# Mutating an antibody Fv against dUTP diphosphatase

The target, dUTP diphosphatase: MLIKFQRISAEAVIPSYAHPGDAGMDVFSTEEALIKAGERKNVRTGVKMEMPEGYAALVWDKSGLAAKDGIKTMAGVIDSGYRGEIVIVLVNLSQKDFEIKKGQKIAQMLIQKVERPEIEEAENLNESKRGEGGFGSTGLF

The starting Fv, each chain numbered sequentially: VH: QVQLVQSGAEVKKPGASVKVSCKAFGYTSDLYEIHWVRQAPGQGLEWVGWIIIIAGMTNYAQKFQGRVTMTRDTSISTAYMELSRLRSDDTAVYYCAREDLVRLSLDIWGQGTMVTVSS VL: DIQMTQSPSSVSASVGDRVTIACRASESVYFFLNWYQQRPGKAPQLLIYAADNLESGVPSRFSGSGSGTDFTLTINSLQPEDFATYYCQQMYDPLFTFGGGTKLEIK

A model of the two together, with the target as the first chain:
Amino acid sequence: MLIKFQRISAEAVIPSYAHPGDAGMDVFSTEEALIKAGERKNVRTGVKMEMPEGYAALVWDKSGLAAKDGIKTMAGVIDSGYRGEIVIVLVNLSQKDFEIKKGQKIAQMLIQKVERPEIEEAENLNESKRGEGGFGSTGLF
Amino acid sequence: QVQLVQSGAEVKKPGASVKVSCKAFGYTSDLYEIHWVRQAPGQGLEWVGWIIIIAGMTNYAQKFQGRVTMTRDTSISTAYMELSRLRSDDTAVYYCAREDLVRLSLDIWGQGTMVTVSS
Amino acid sequence: DIQMTQSPSSVSASVGDRVTIACRASESVYFFLNWYQQRPGKAPQLLIYAADNLESGVPSRFSGSGSGTDFTLTINSLQPEDFATYYCQQMYDPLFTFGGGTKLEIK
Repeated sequence: MLIKFQRISAEAVIPSYAHPGDAGMDVFSTEEALIKAGERKNVRTGVKMEMPEGYAALVWDKSGLAAKDGIKTMAGVIDSGYRGEIVIVLVNLSQKDFEIKKGQKIAQMLIQKVERPEIEEAENLNESKRGEGGFGSTGLF
Repeated sequence: QVQLVQSGAEVKKPGASVKVSCKAFGYTSDLYEIHWVRQAPGQGLEWVGWIIIIAGMTNYAQKFQGRVTMTRDTSISTAYMELSRLRSDDTAVYYCAREDLVRLSLDIWGQGTMVTVSS
Repeated sequence: DIQMTQSPSSVSASVGDRVTIACRASESVYFFLNWYQQRPGKAPQLLIYAADNLESGVPSRFSGSGSGTDFTLTINSLQPEDFATYYCQQMYDPLFTFGGGTKLEIK
């Protein structure tokens, strides 16, 4: 499987895997930005992406940004048909301003094969081992 | 399919407050924003503000600072916009809209709530 | 904040005509520019996102172009259902702003 990236600017950093076996690729900011406490910022990556149909890109937090700096991603799922610039929406949940530097890792992205099932509303569902007691119904096992 | 259904039309006197609800139906996630946009009769669209549903965090257009409060009740998938100290120029249709955080667009709109402020 | 200027404010056209609507930002919004269609008495509907991407279900006679500060919505071969008001909107600056609208009327 091949994922293609196109730079919108020459300074954009192409997403990449940091280590062999990593599930997520690093995604980099192409800009400097200040995210004030309580503010949202749409951070440019300077890249567009093409991936095969039947796949999605899942945007995840960088754990250090979330845990240490209180910076949370708001973008979740990029479908295979999206051809706009990849933008990482960040929210500053802390009480301190946070500075993003050009070329900084701001998120990670997983490429996931996804199913597109037909969806049907039903009046009844088949019984299962758990039934409606999913939360603790068999708790001892 | 996701739908946004808003509360019904309201008639208010100057100085009163109004609270408009916006209930989400269908498949939703906790990671979305609700925007509020108003449109005075015969006029264009005016952004009022947004609320991040999971965190309850808000951002308001400067024009509405101090008069608008946006809240949510995640247990019933409902966002609210309350506007206080109403004036006649607050007469408008108030829309809620969901932001698609990948495409950065308002892809799903409520039907609108007419708020009429008259003495 | 970023001001969005649409022109013209209204245009009269006939079914089958080609129409262009301009939107100009007071400073660069890169590709963060959306187009909405609003039919009389209805809520706005997303038409185009990220300057030139058609929303699902939007007819191919609609197209968007531009980047930075200058953007265009084009409707090729107008249909009766296309007579509506069109709004651009930037979503680069957190204080999101709409253009003033362009009313497309039947001649």

All structures and outcomes below are computed predictions, and none has been tested by experiment.

## Heavy-chain A55Y

The prediction is that heavy-chain A55Y greatly strengthens binding. With alanine at this CDR-H2 position, the Fv has no reliable placement on the target. With tyrosine, it settles with the new side chain against target L93, suggesting that the ring reaches a hydrophobic surface that a methyl group cannot. This mutant becomes the reference, on which further mutations are made and against which they are judged.

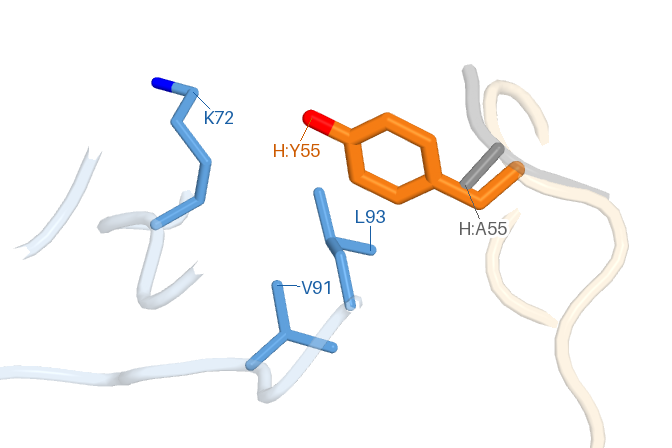
Heavy-chain A55Y, with the old side chain gray, the new one orange, and target K72, V91 and L93 blue. Dashes in these pictures mark polar contacts in a single prediction; some don't hold up in repeat predictions, and the text doesn't count them.

## Heavy-chain L104Y

Heavy-chain L104Y is a large predicted loss for binding. In the reference, this CDR-H3 leucine rests against target strand residues N42 and V87, whereas the mutant cannot be placed with confidence. A site that suits a branched aliphatic group may lack room for a longer, rigid ring. Leucine stays.

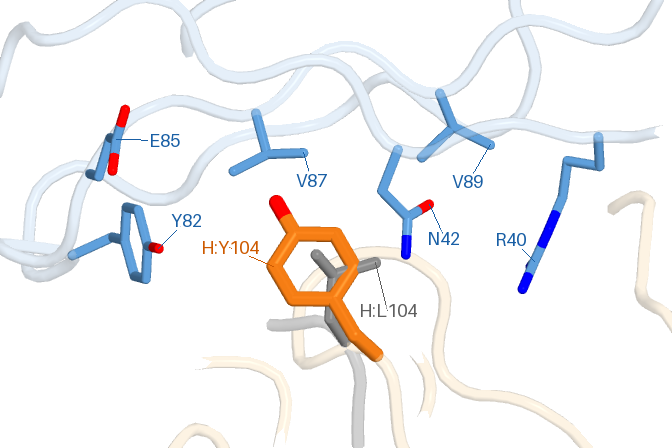
Heavy-chain L104Y with target residues including N42, Y82, V87 and V89.

## Heavy-chain L101E

Heavy-chain L101E, as modelled, probably makes a far worse binder. This CDR-H3 leucine lies against target loop residues M74 and A75, and glutamate leaves the complex without a well-defined arrangement. The likely cost is that of stripping water from a carboxylate beside nonpolar side chains. The reference is unchanged.

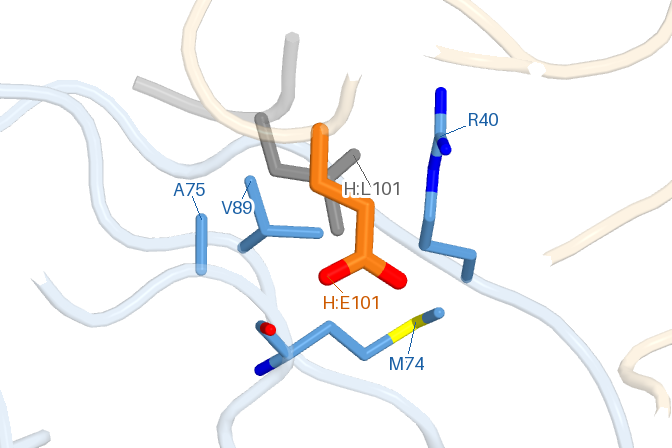
Heavy-chain L101E with target R40, M74, A75 and V89.

## Light-chain Y92H

The expectation is that light-chain Y92H leaves binding about the same. The CDR-L3 tyrosine hydrogen-bonds to target E31 and leans on target R44, while histidine makes no lasting contact. These interactions apparently add little, perhaps because water serves the polar groups almost as well. Tyrosine is retained.

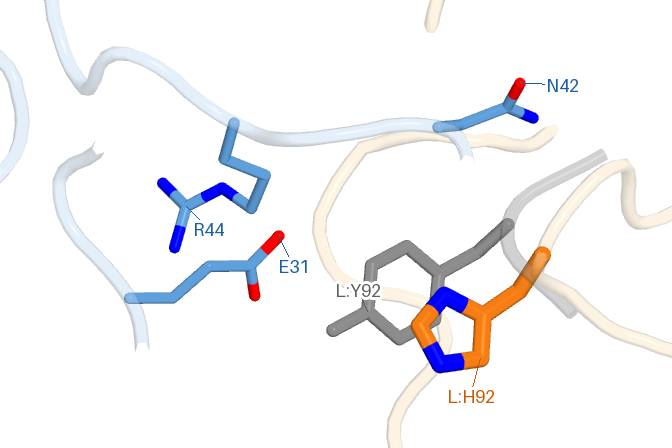
Light-chain Y92H with target E31, N42 and R44.

## Light-chain F32L

Light-chain F32L is a predicted gain for binding. Phenylalanine at this CDR-L1 position contacts target R44 and V87, and leucine keeps only V87. The smaller side chain may fit more comfortably, although the contacts alone do not explain the improvement. This mutant becomes the reference.

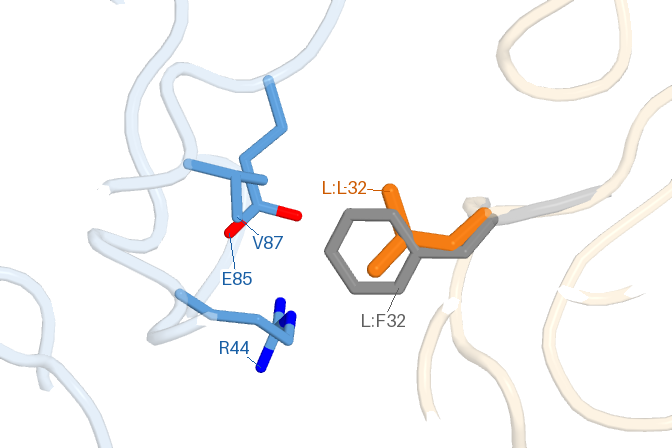
Light-chain F32L with target R44, E85 and V87.

## Heavy-chain L31E

Heavy-chain L31E, as computed, is probably a neutral change. Neither leucine nor glutamate at this CDR-H1 position holds a persistent contact with the target, which may be why a new charge matters so little. The mutation is not carried forward.

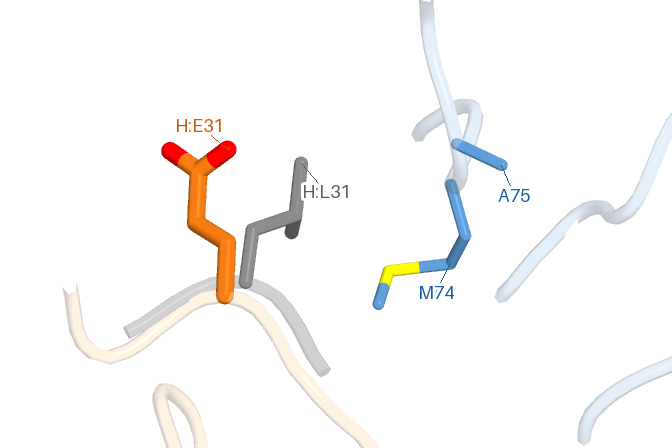
Heavy-chain L31E with target M74 and A75.

## Heavy-chain Y55Q

The prediction is that heavy-chain Y55Q weakens binding. Tyrosine sits against target L93, but glutamine only grazes it. Taken with the alanine of the starting design, this suggests that the position needs a broad nonpolar face, which a flexible amide does not supply. Tyrosine stays.

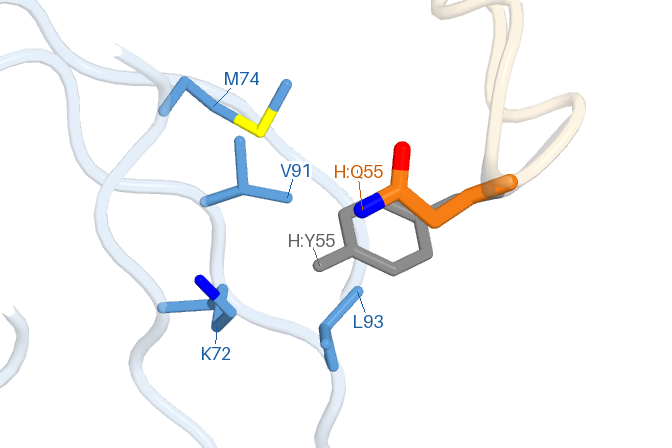
Heavy-chain Y55Q with target K72, M74, V91 and L93.

## Light-chain Y30E

Light-chain Y30E is a large computed loss for binding. The CDR-L1 tyrosine lies against target R44. Glutamate keeps that contact and adds a salt bridge to the arginine, but also brings its negative charge close to target E31. Elsewhere, light-chain Y92 loses its packing with target R44, while heavy-chain Y32 and E33 gain contact with target A75 and M74, respectively.

Repulsion and the missing ring plausibly outweigh the new interactions, so a salt bridge must be judged together with its neighbors. The reference stands.

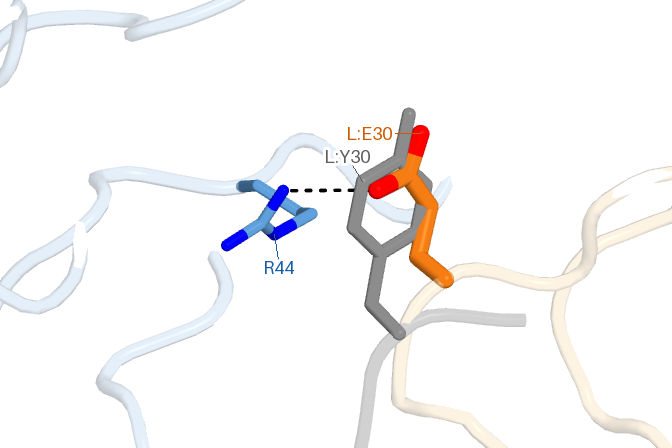
Light-chain Y30E with target R44.

## Heavy-chain Y55W + light-chain Y30S

Heavy-chain Y55W + light-chain Y30S, as modelled, probably makes a far worse binder. Tryptophan extends the heavy-chain contact from target L93 to include K72, M74 and V91. Serine preserves the light-chain contact with target R44 and adds a hydrogen bond to it.

These richer contacts do not account for the outcome. The indole may be too bulky, or the light-chain ring may be missed, but neither mutation is tested alone and neither can be singled out. Both tyrosines stay.

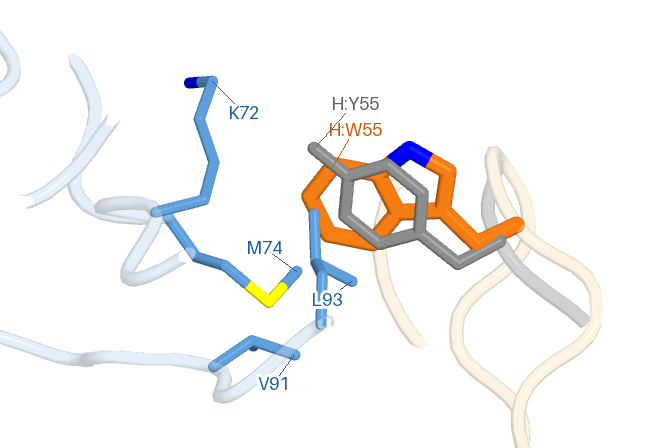
Heavy-chain Y55W with target K72, M74, V91 and L93.

## Heavy-chain E33I + light-chain M91S

Heavy-chain E33I + light-chain M91S is a predicted gain for binding. In CDR-H1, isoleucine gives up the glutamate's salt bridge to target R40 but still presses against that residue. In CDR-L3, serine keeps the backbone hydrogen bond that methionine makes to target N42. New contacts also form between heavy-chain Y55 and target V91, and between light-chain P94 and target R40.

Heavy-chain E99 pairs with target R40 in this mutant, so another acid may be unnecessary, and the smaller serine may let the loops settle closer. The credit cannot be divided between the mutations. Both enter the reference.

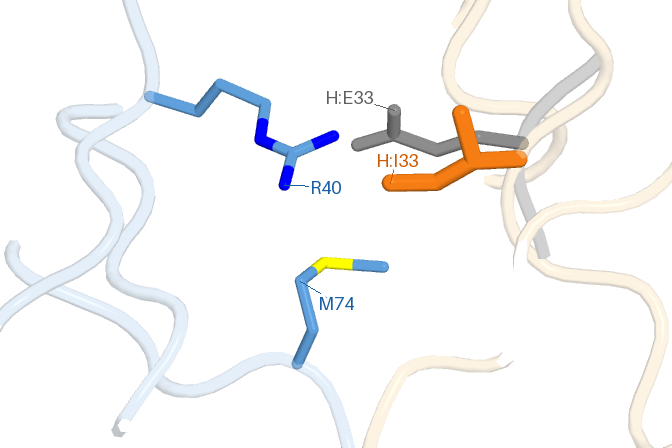
Heavy-chain E33I with target R40 and M74.

## Heavy-chain M57L

The expectation is that heavy-chain M57L leaves binding essentially unchanged. The CDR-H2 methionine stretches across target G38, E39 and V91, whereas leucine only brushes target G38, V91 and L93. Close packing here seems to contribute little. Methionine is retained.

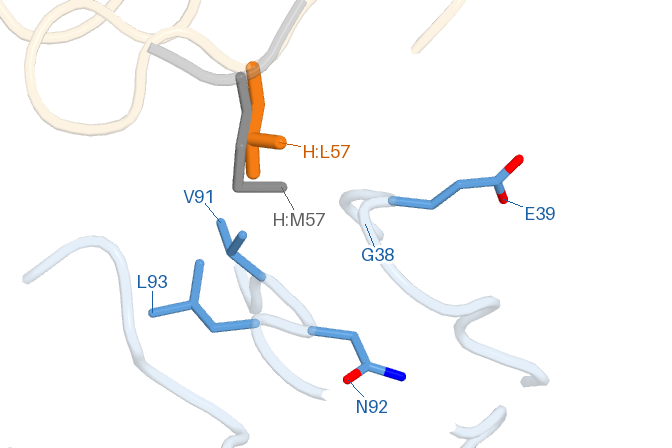
Heavy-chain M57L with target G38, E39, V91, N92 and L93.

## Heavy-chain N59R

Heavy-chain N59R is predicted to be about binding-neutral. The CDR-H2 asparagine hardly reaches target E39. Arginine lies against it, forms a salt bridge with it and hydrogen-bonds to the backbone of target G38. The cost of desolvating and ordering a long, charged side chain may cancel these gains. Asparagine stays.

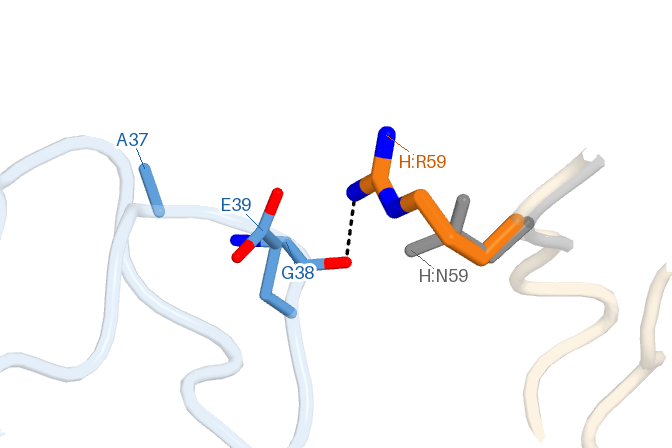
Heavy-chain N59R with target A37, G38 and E39.

## Heavy-chain L31E

Heavy-chain L31E, modelled on the current reference, is probably neutral here too. Leucine has no stable contact, and glutamate merely skims target M74, consistent with a position at the margin of the interface. The reference keeps leucine.

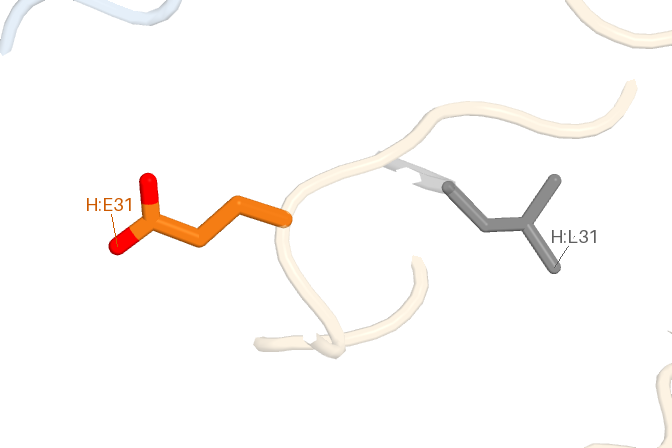
Heavy-chain L31E, with the old binder laid onto the new pose and no target residue close enough to draw.

## Light-chain Y30D

The prediction is that light-chain Y30D greatly weakens binding. Aspartate keeps the tyrosine's contact with target R44 and adds a salt bridge, but it sits near the like charge of target E31, and light-chain Y92 stops packing against that glutamate. The shorter acid thus fares much as the longer one does. Repulsion may hurt both, while loss of the ring is a possible cause shared with the serine-containing mutant. Tyrosine stays.

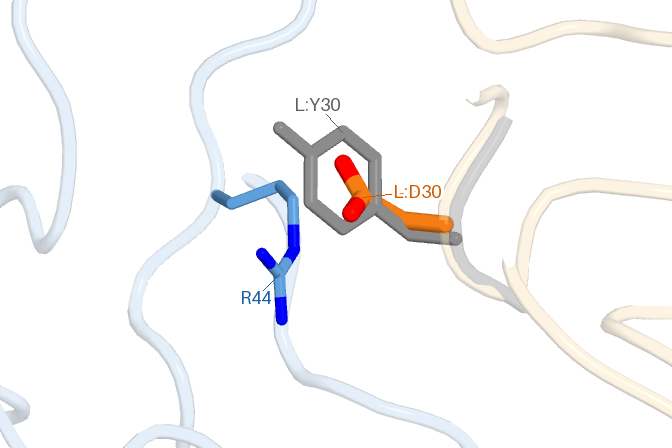
Light-chain Y30D with target R44.

## Heavy-chain E33I + A55Y and light-chain F32L + M91S

The best design of the series carries these mutations. It has a confidently modelled interface and is predicted to bind far better than the starting Fv.

Its sequence: VH: QVQLVQSGAEVKKPGASVKVSCKAFGYTSDLYIIHWVRQAPGQGLEWVGWIIIIYGMTNYAQKFQGRVTMTRDTSISTAYMELSRLRSDDTAVYYCAREDLVRLSLDIWGQGTMVTVSS VL: DIQMTQSPSSVSASVGDRVTIACRASESVYFLLNWYQQRPGKAPQLLIYAADNLESGVPSRFSGSGSGTDFTLTINSLQPEDFATYYCQQSYDPLFTFGGGTKLEIK

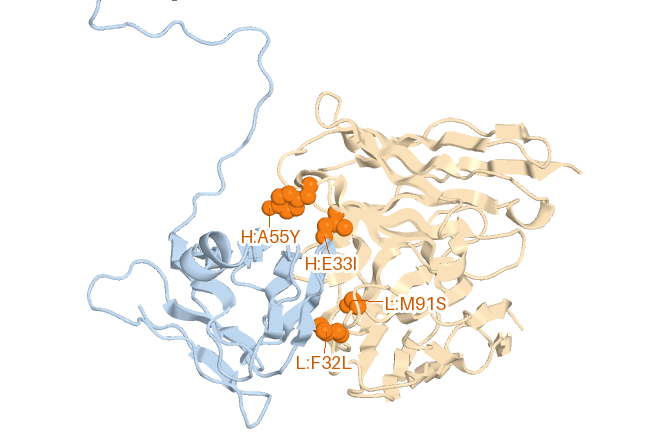
The whole final complex, with the target pale blue, the binder pale orange, and side chains that differ from the start as orange spheres.

## What the target wants from a binder

The predictions favor nonpolar side chains of well-matched size. In CDR-H3, this means heavy-chain L101 against target M74 and heavy-chain L104 against target N42 and V87. Light-chain position 32 also meets target V87 and does better with leucine than phenylalanine. Tyrosine is favored at heavy-chain 55, over target V91 and L93, and at light-chain 30, against target R44.

Around target R40, the favored design combines packing from heavy-chain I33 and W50 and light-chain P94 with a salt bridge from heavy-chain E99. The isoleucine is supported only in combination with light-chain S91, and the other residues around that arginine are untested by mutation. So are heavy-chain V102 and R103 and light-chain Y49, which cover target Y82.

The predictions argue against acids at heavy-chain 101 or light-chain 30, tyrosine at heavy-chain 104, alanine or glutamine at heavy-chain 55, and heavy-chain Y55W + light-chain Y30S. Heavy-chain 31, 57 and 59 and light-chain 92 tolerate the substitutions tried. On this surface, the predictions favor preserving well-fitted leucines and tyrosines over adding salt bridges.